# Reshaping a nanobody against an ABM domain

The starting design is a 121-residue nanobody that rests all three CDR loops on a largely helical face of its target, an ABM domain-containing protein from a Desulfobacteraceae bacterium. Nothing is measured in a lab here: structures and outcomes are both computed.

Target sequence: MTVKILIKRQFKDGALKDAHEMLTQARINAMGFKGYISSETLSGCDNPNKVNVLSLWQNKEAWDLYAKSDVRKENENKYANVLENPTEYETFILGMQM

Starting nanobody: QVQLVESGGGLVQAGGSLRLSCTASGYTFDINLMAWYRQAPGKERELVAAINNYGSTFYADSVKGRFTISRDNTKNTVSLQMDSLKPEDTAVYYCNAKRAPSGSYKVDDFWGQGTQVTVSS

A model of the two together, with the target as the first chain:
Amino acid sequence: MTVKILIKRQFKDGALKDAHEMLTQARINAMGFKGYISSETLSGCDNPNKVNVLSLWQNKEAWDLYAKSDVRKENENKYANVLENPTEYETFILGMQM
Amino acid sequence: QVQLVESGGGLVQAGGSLRLSCTASGYTFDINLMAWYRQAPGKERELVAAINNYGSTFYADSVKGRFTISRDNTKNTVSLQMDSLKPEDTAVYYCNAKRAPSGSYKVDDFWGQGTQVTVSS
């Protein structure tokens, strides 16, 4: 079942260049995994350091494989010092479950 | 292993067009992402465009609307159509292919030799 992942990040002041690099690399890494469909990058209207990504995947298992991968972990570790706190995640299915 | 063979580079006037091509050969069945990078003298290598097996694409902001990446899975070929070329696009362009991860969650990279693109003003 197709899933959408809300990837939530709060960057420190002055870190938006590093944020752009981090998110670009994260998207390219994700595109190399089976089941990746698309991503949208969202900036907070009143807080440009709040940057979320909505990532669409064919199923939860495909996302889980990528999320646990060395390339994902390495990118998060490389940029850990420009985040106010560790990256947060929320997982959704499309539509409403009745 | 995987070999990448690039073609199509050259010299062109500003405003002109070039089409780069890269063909993957060898054990290619699990190559999931193909991309073009470029490196100008004195600069770091930068990603230009990428495309995966499902047709999802990425473009660097500096080339959006001017460059188009496409992939022919039957020939294991990726192409970069480069229109409205600028002197700032002058660089060595490298083809890159990434194997889908398995077991260890590692991604194997393969690189071409590079092809020179020179845009004169």
């Amino acid at each position: 079942m197709t899933v959408k992942i809300l990837i939530k990040r709060q960057f420190k002041d002055g870190a938006l260049k590093d944020a752009h690099e981090m998110l670009t690399q994260a998207r390219i890494n994700a595109m190399g995994f089976k089941g990746y469909i698309s991503s949208e990058t969202l900036s907070g209207c009143d807080n440009p350091n709040k940057v979320n990504v909505l990532s669409l995947w064919q199923n939860k298992e495909a996302w889980d494989l990528y999320a646990k991968s060395d390339v994902r972990k390495e990118n998060e570790n490389k940029y850990a010092n420009v985040l106010e706190n560790p990256t947060e995640y929320e997982t959704f299915i499309l539509g409403m479950q009745m | 292993q995987v070999q990448l063979v690039e073609s199509g580079g050259g010299l062109v006037q500003a405003g002109g067009s070039l089409r780069l091509s890269c063909t993957a050969s060898g054990y290619t069945f699990d190559i999931n992402l193909m991309a073009w990078y470029r490196q100008a003298p004195g600069k770091e290598r930068e990603l230009v465009a990428a495309i995966n097996n499902y047709g999802s694409t990425f473009y660097a902001d500096s080339v959006k609307g001017r460059f188009t990446i496409s992939r022919d899975n039957t020939k294991n070929t990726v192409s970069l159509q480069m229109d409205s070329l600028k002197p700032e696009d002058t660089a060595v362009y490298y083809c890159n292919a990434k194997r889908a991860p398995s077991g260890s969650y590692k991604v194997d990279d393969f690189w071409g030799q590079g092809t020179q693109v020179t845009v004169s003003s």

Numbering is sequential along each chain. The binder's F58 lies across target T24, R27, I28 and M31, while its N32, N52 and S56 hydrogen-bond to the target backbone. In CDR3, P101 and Y105 meet target F33 and S69. Each step modifies the parent sequence, meaning the best design so far.

## L33Q, A50H, S104R and V107I

What is the predicted verdict on these substitutions? Strongly detrimental. L33 originally covers target M31 and G32, but the variant has no reliable pose, so contacts cannot identify a culprit.

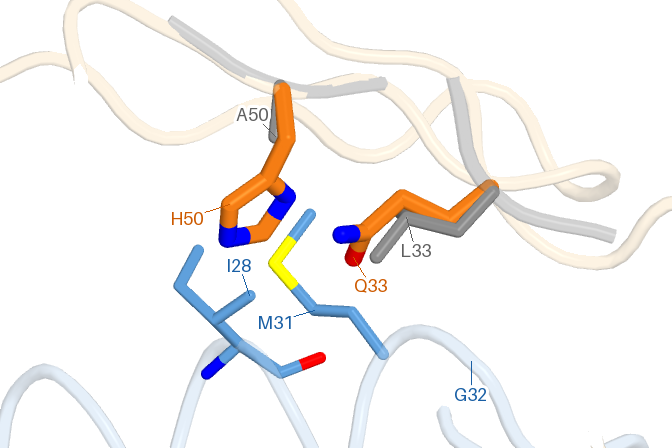
L33Q and A50H overlaid on the earlier pose, with old side chains gray, new ones orange, and target I28, M31 and G32 blue. In every panel, a dashed line is a polar contact in that particular model; the discussion ignores those that don't recur across predictions.

## L33Q and N52D

Say we introduce L33Q and N52D: gain, loss or no change in predicted binding? A loss. The binder docks differently, with D52 forming a salt bridge to target R27 in place of N52's bond to the target M31 backbone. Q33 only grazes the surface, so lost hydrophobic packing may contribute.

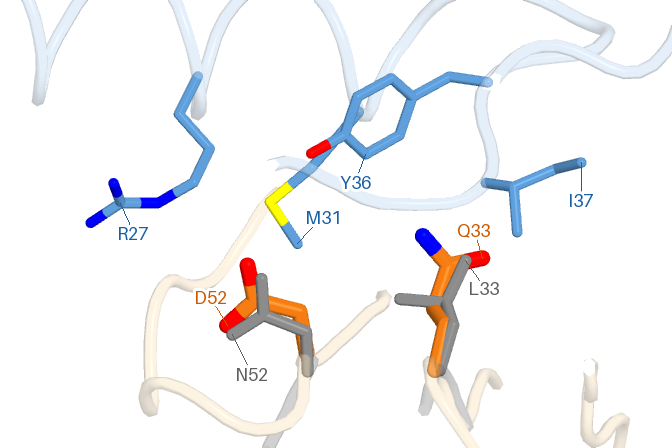
L33Q and N52D near target R27, M31 and Y36, with the old binder overlaid on the new pose.

## V107G

Is modelled binding tighter, looser or the same with V107G? Much tighter, and this becomes the parent sequence. Neither residue at this CDR3 position holds a steady contact, but binder Y54, G103 and K106 gain contacts with target I37, D70 and V71, respectively. Glycine's flexibility may let the loop settle.

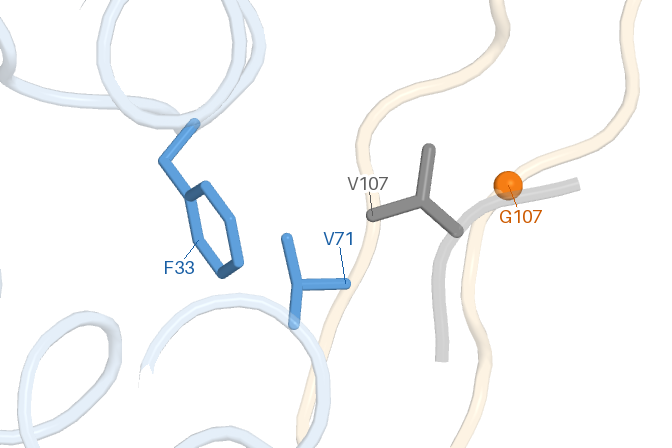
V107G beside target F33 and V71.

## A50G and G107V

Is pairing A50G with G107V neutral for predicted binding? No, it is strongly detrimental. The restored valine touches target F33, but the pose shifts. Binder D30 loses its salt bridge to target K34, and binder N32 and P101 let go of target F33. Either substitution could be responsible.

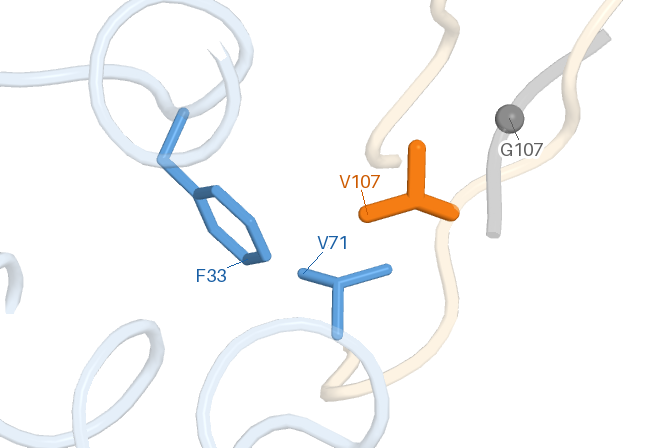
G107V beside target F33 and V71.

## N32K, S56L, K98R and G107V

Which way does predicted affinity move with these four? Upward, and all are carried forward. In a shifted pose, L56 trades serine's hydrogen bond for packing against target M31 as well as Y36, both suitable partners for leucine. R98 hydrogen-bonds to target N29, and V107 rests on target F33 and V71. K32 gives up asparagine's bonds to the target backbone. This step alone cannot divide the credit.

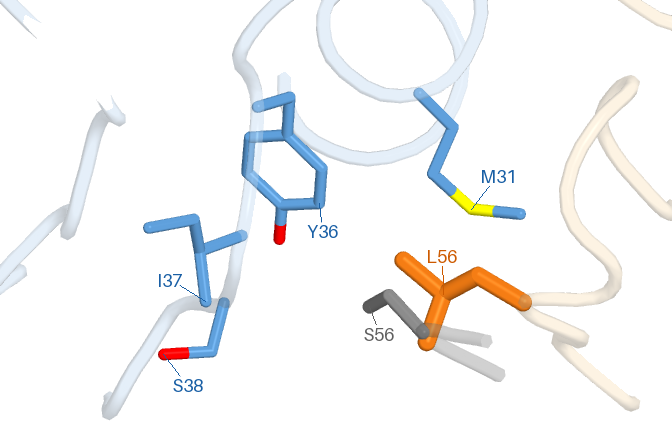
S56L among target M31, Y36, I37 and S38.

## Y54M

Which label fits the prediction for Y54M: beneficial, detrimental or neutral? Neutral, so the parent sequence stays. This CDR2 position loses its hydrogen bond to the target Y36 backbone, suggesting that the bond adds little.

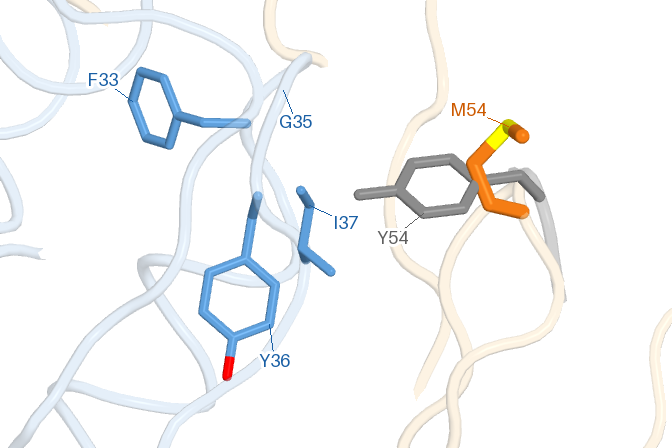
Y54M near target G35, Y36 and I37.

## R98Q

What is the computed verdict on R98Q? Strongly detrimental. Arginine reaches from CDR3 to hydrogen-bond with target N29, whereas the shorter, uncharged glutamine finds no lasting partner. A new backbone bond from binder V107 to target D70 does not compensate.

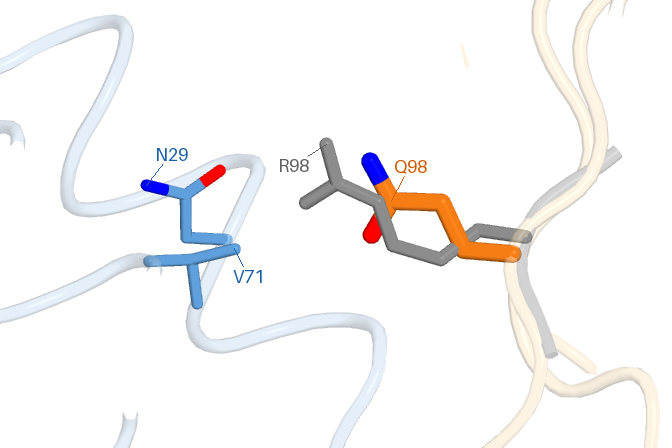
R98Q with target N29 and V71.

## L33I, N52F, Y54N and F58V

Suppose we make these four substitutions: does predicted binding gain or lose? It loses heavily, and no dependable pose emerges. In the parent sequence, L33, N52 and F58 all contact target M31, so changing them together may dismantle that patch.

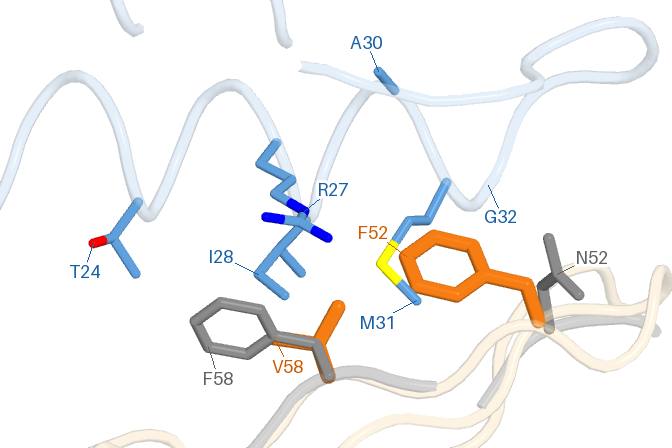
F58V and N52F overlaid on the earlier pose, near target R27, I28 and M31.

## L33I, L56T, F58L and A100L

Should we expect tighter, looser or unchanged binding from this set? Much looser. L58 covers less of the target helix than phenylalanine, and T56 only skims target M31 and Y36. L100 gains packing on target F33 and V71, but the pose shifts and binder Y105 leaves target L65 and K68.

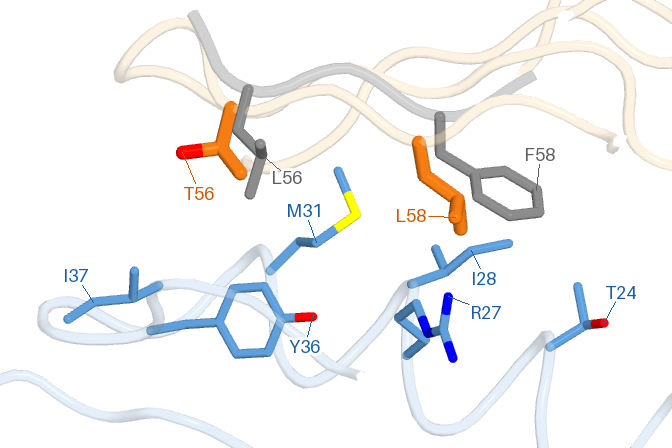
F58L and L56T against target R27, I28, M31 and Y36.

## K32N and A50G

Are K32N and A50G together predicted to be neutral? No, they are very detrimental. Both positions keep their contacts, although the pose shifts and binder Y54 loses its bond to target Y36. That bond appears dispensable with Y54M, so the contacts explain little.

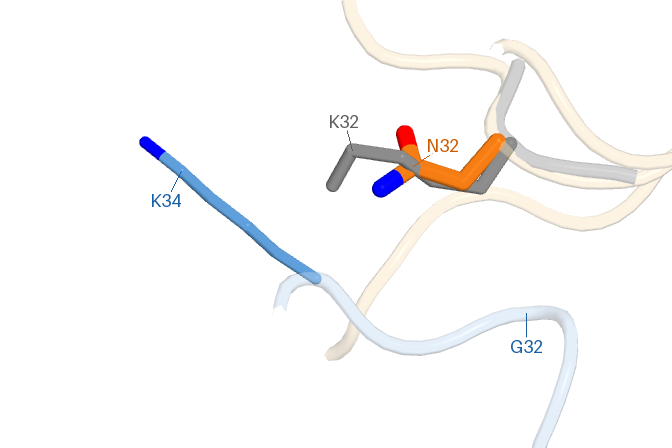
K32N beside target G32 and K34.

## G103E and Y105W

Where does expected affinity go with G103E and Y105W? Downward. W105 keeps tyrosine's backbone bond to target D70 and its packing on target K68. Neither new residue holds onto target L65, which may account for the decline.

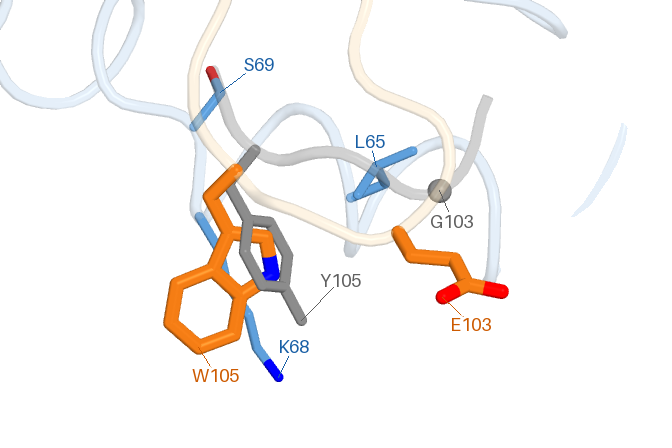
Y105W and G103E near target L65, K68 and S69.

## A50G

Is A50G alone modelled as beneficial, detrimental or neutral? Strongly detrimental, with no trustworthy pose. Alanine only brushes target I28 and M31, so its contacts hardly explain this. Its methyl group may help support CDR2 in this parent sequence.

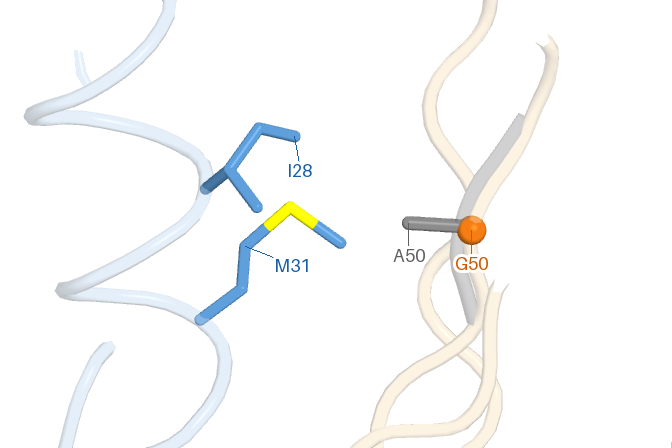
A50G overlaid on the earlier pose beside target I28 and M31.

## Y105N

What verdict does the prediction give Y105N? Neutral, and tyrosine stays. Asparagine still lies against target L65 and K68, and a bond to the target K68 backbone replaces the one to D70. An aromatic ring seems unnecessary here.

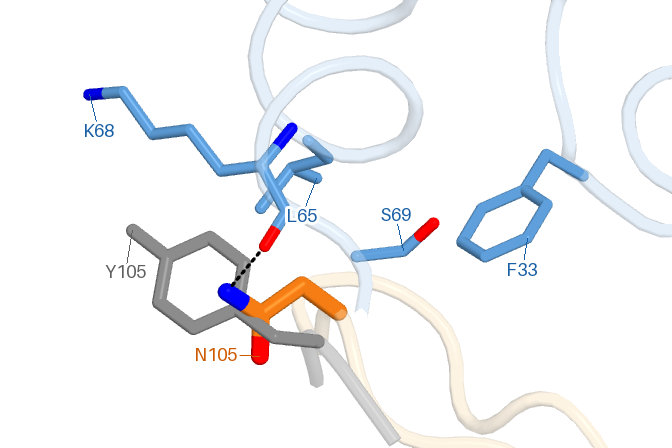
Y105N with target L65, K68 and S69.

## Y54L

Say we build in Y54L: is a gain or a loss in binding expected? No real change, and it is not kept. Like methionine, leucine drops the bond to the target Y36 backbone at no evident cost.

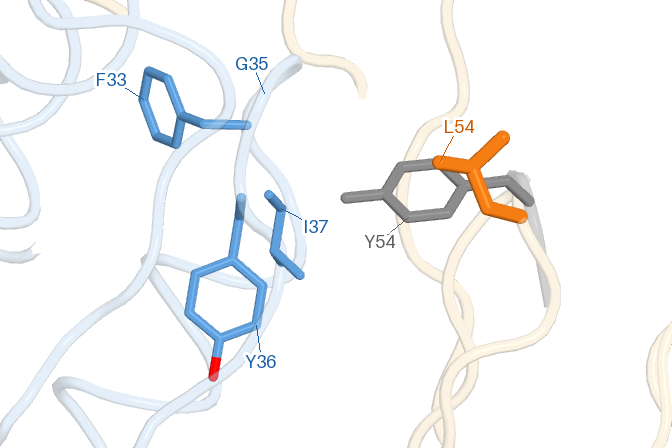
Y54L near target G35, Y36 and I37.

## L56S and K106Y

Do L56S and K106Y tighten, loosen or preserve computed binding? They loosen it greatly. Serine makes only glancing contact where leucine sits against target M31 and Y36, while position 106 stays marginal near target D70. The pose also shifts, taking binder Y105 off target L65 and K68.

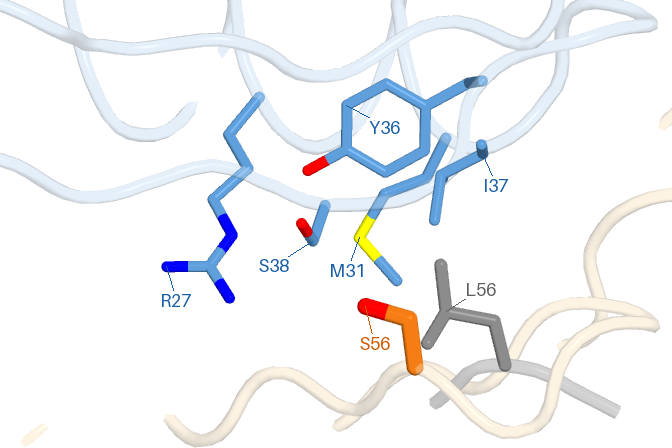
L56S among target M31, Y36, I37 and S38.

## A50V and F58T

Is A50V with F58T neutral for modelled binding? No, it is highly detrimental. In a different pose, V50 presses on target M31 and T58 bonds to the target I28 backbone. These contacts apparently cannot replace phenylalanine's broad coverage of the helix.

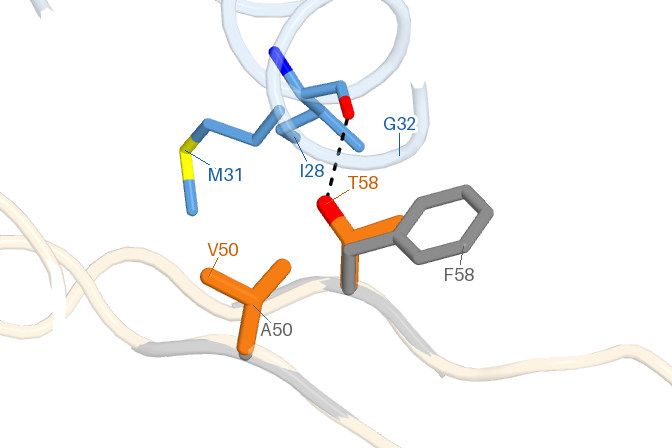
F58T and A50V near target I28, M31 and G32, with the old binder overlaid on the new pose.

## A50G and F58D

In which direction do A50G and F58D move predicted affinity? Upward, giving a new parent sequence. D58 forms a salt bridge with target R27 and still touches I28, while binder framework residues Y37 and L47 gain contacts with target Q25 and T24. Since A50G alone is harmful, F58D makes the difference in this background, plausibly through charge pairing. Whether aspartate needs the glycine is untested.

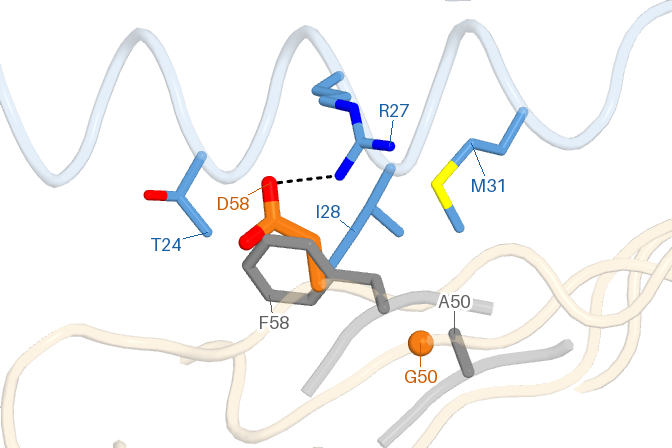
F58D and A50G against target T24, R27, I28 and M31.

## N52Y, L56V, R98N and P101M

Beneficial, detrimental or neutral: what is predicted for this set? Strongly detrimental, with no convincing pose. All four original residues contact the target, including R98 at target N29, but their separate contributions cannot be untangled here.

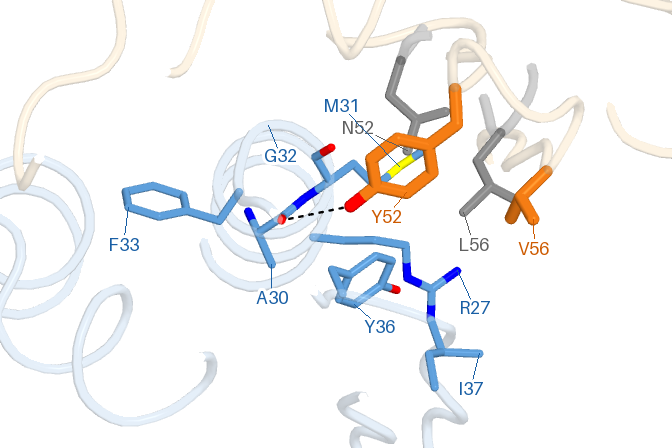
N52Y and L56V near target M31, G32 and Y36.

## What this target wants

The best design comes from the A50G and F58D step and is predicted to bind far better than the start. It carries N32K, A50G, S56L, F58D and K98R, with position 107 back at valine.

Final nanobody: QVQLVESGGGLVQAGGSLRLSCTASGYTFDIKLMAWYRQAPGKERELVAGINNYGLTDYADSVKGRFTISRDNTKNTVSLQMDSLKPEDTAVYYCNARRAPSGSYKVDDFWGQGTQVTVSS

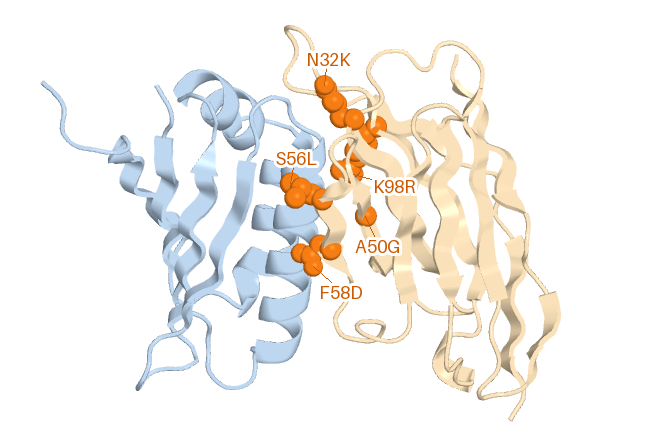
The final complex, with the target pale blue, the binder pale orange and side chains that differ from the start as orange spheres.

The predictions favor polar partners along the target helix: arginine at binder position 98 for target N29, and aspartate at 58, accompanied by G50, for target R27. Around target M31 and Y36, they favor leucines at binder positions 33 and 56 and a hydrogen-bonding asparagine at 52, though that evidence comes from combined substitutions. In CDR3, either tyrosine or asparagine at 105 can cover target L65 and K68, while V107 meets target F33 and V71. Binder position 54 tolerates methionine or leucine.

The predictions disfavor glutamine at binder position 98, along with combinations that shrink L56 or put valine, leucine or threonine at 58. Glycine depends on context: it helps at 107 in the starting design, but at 50 it appears in an improved design only alongside D58.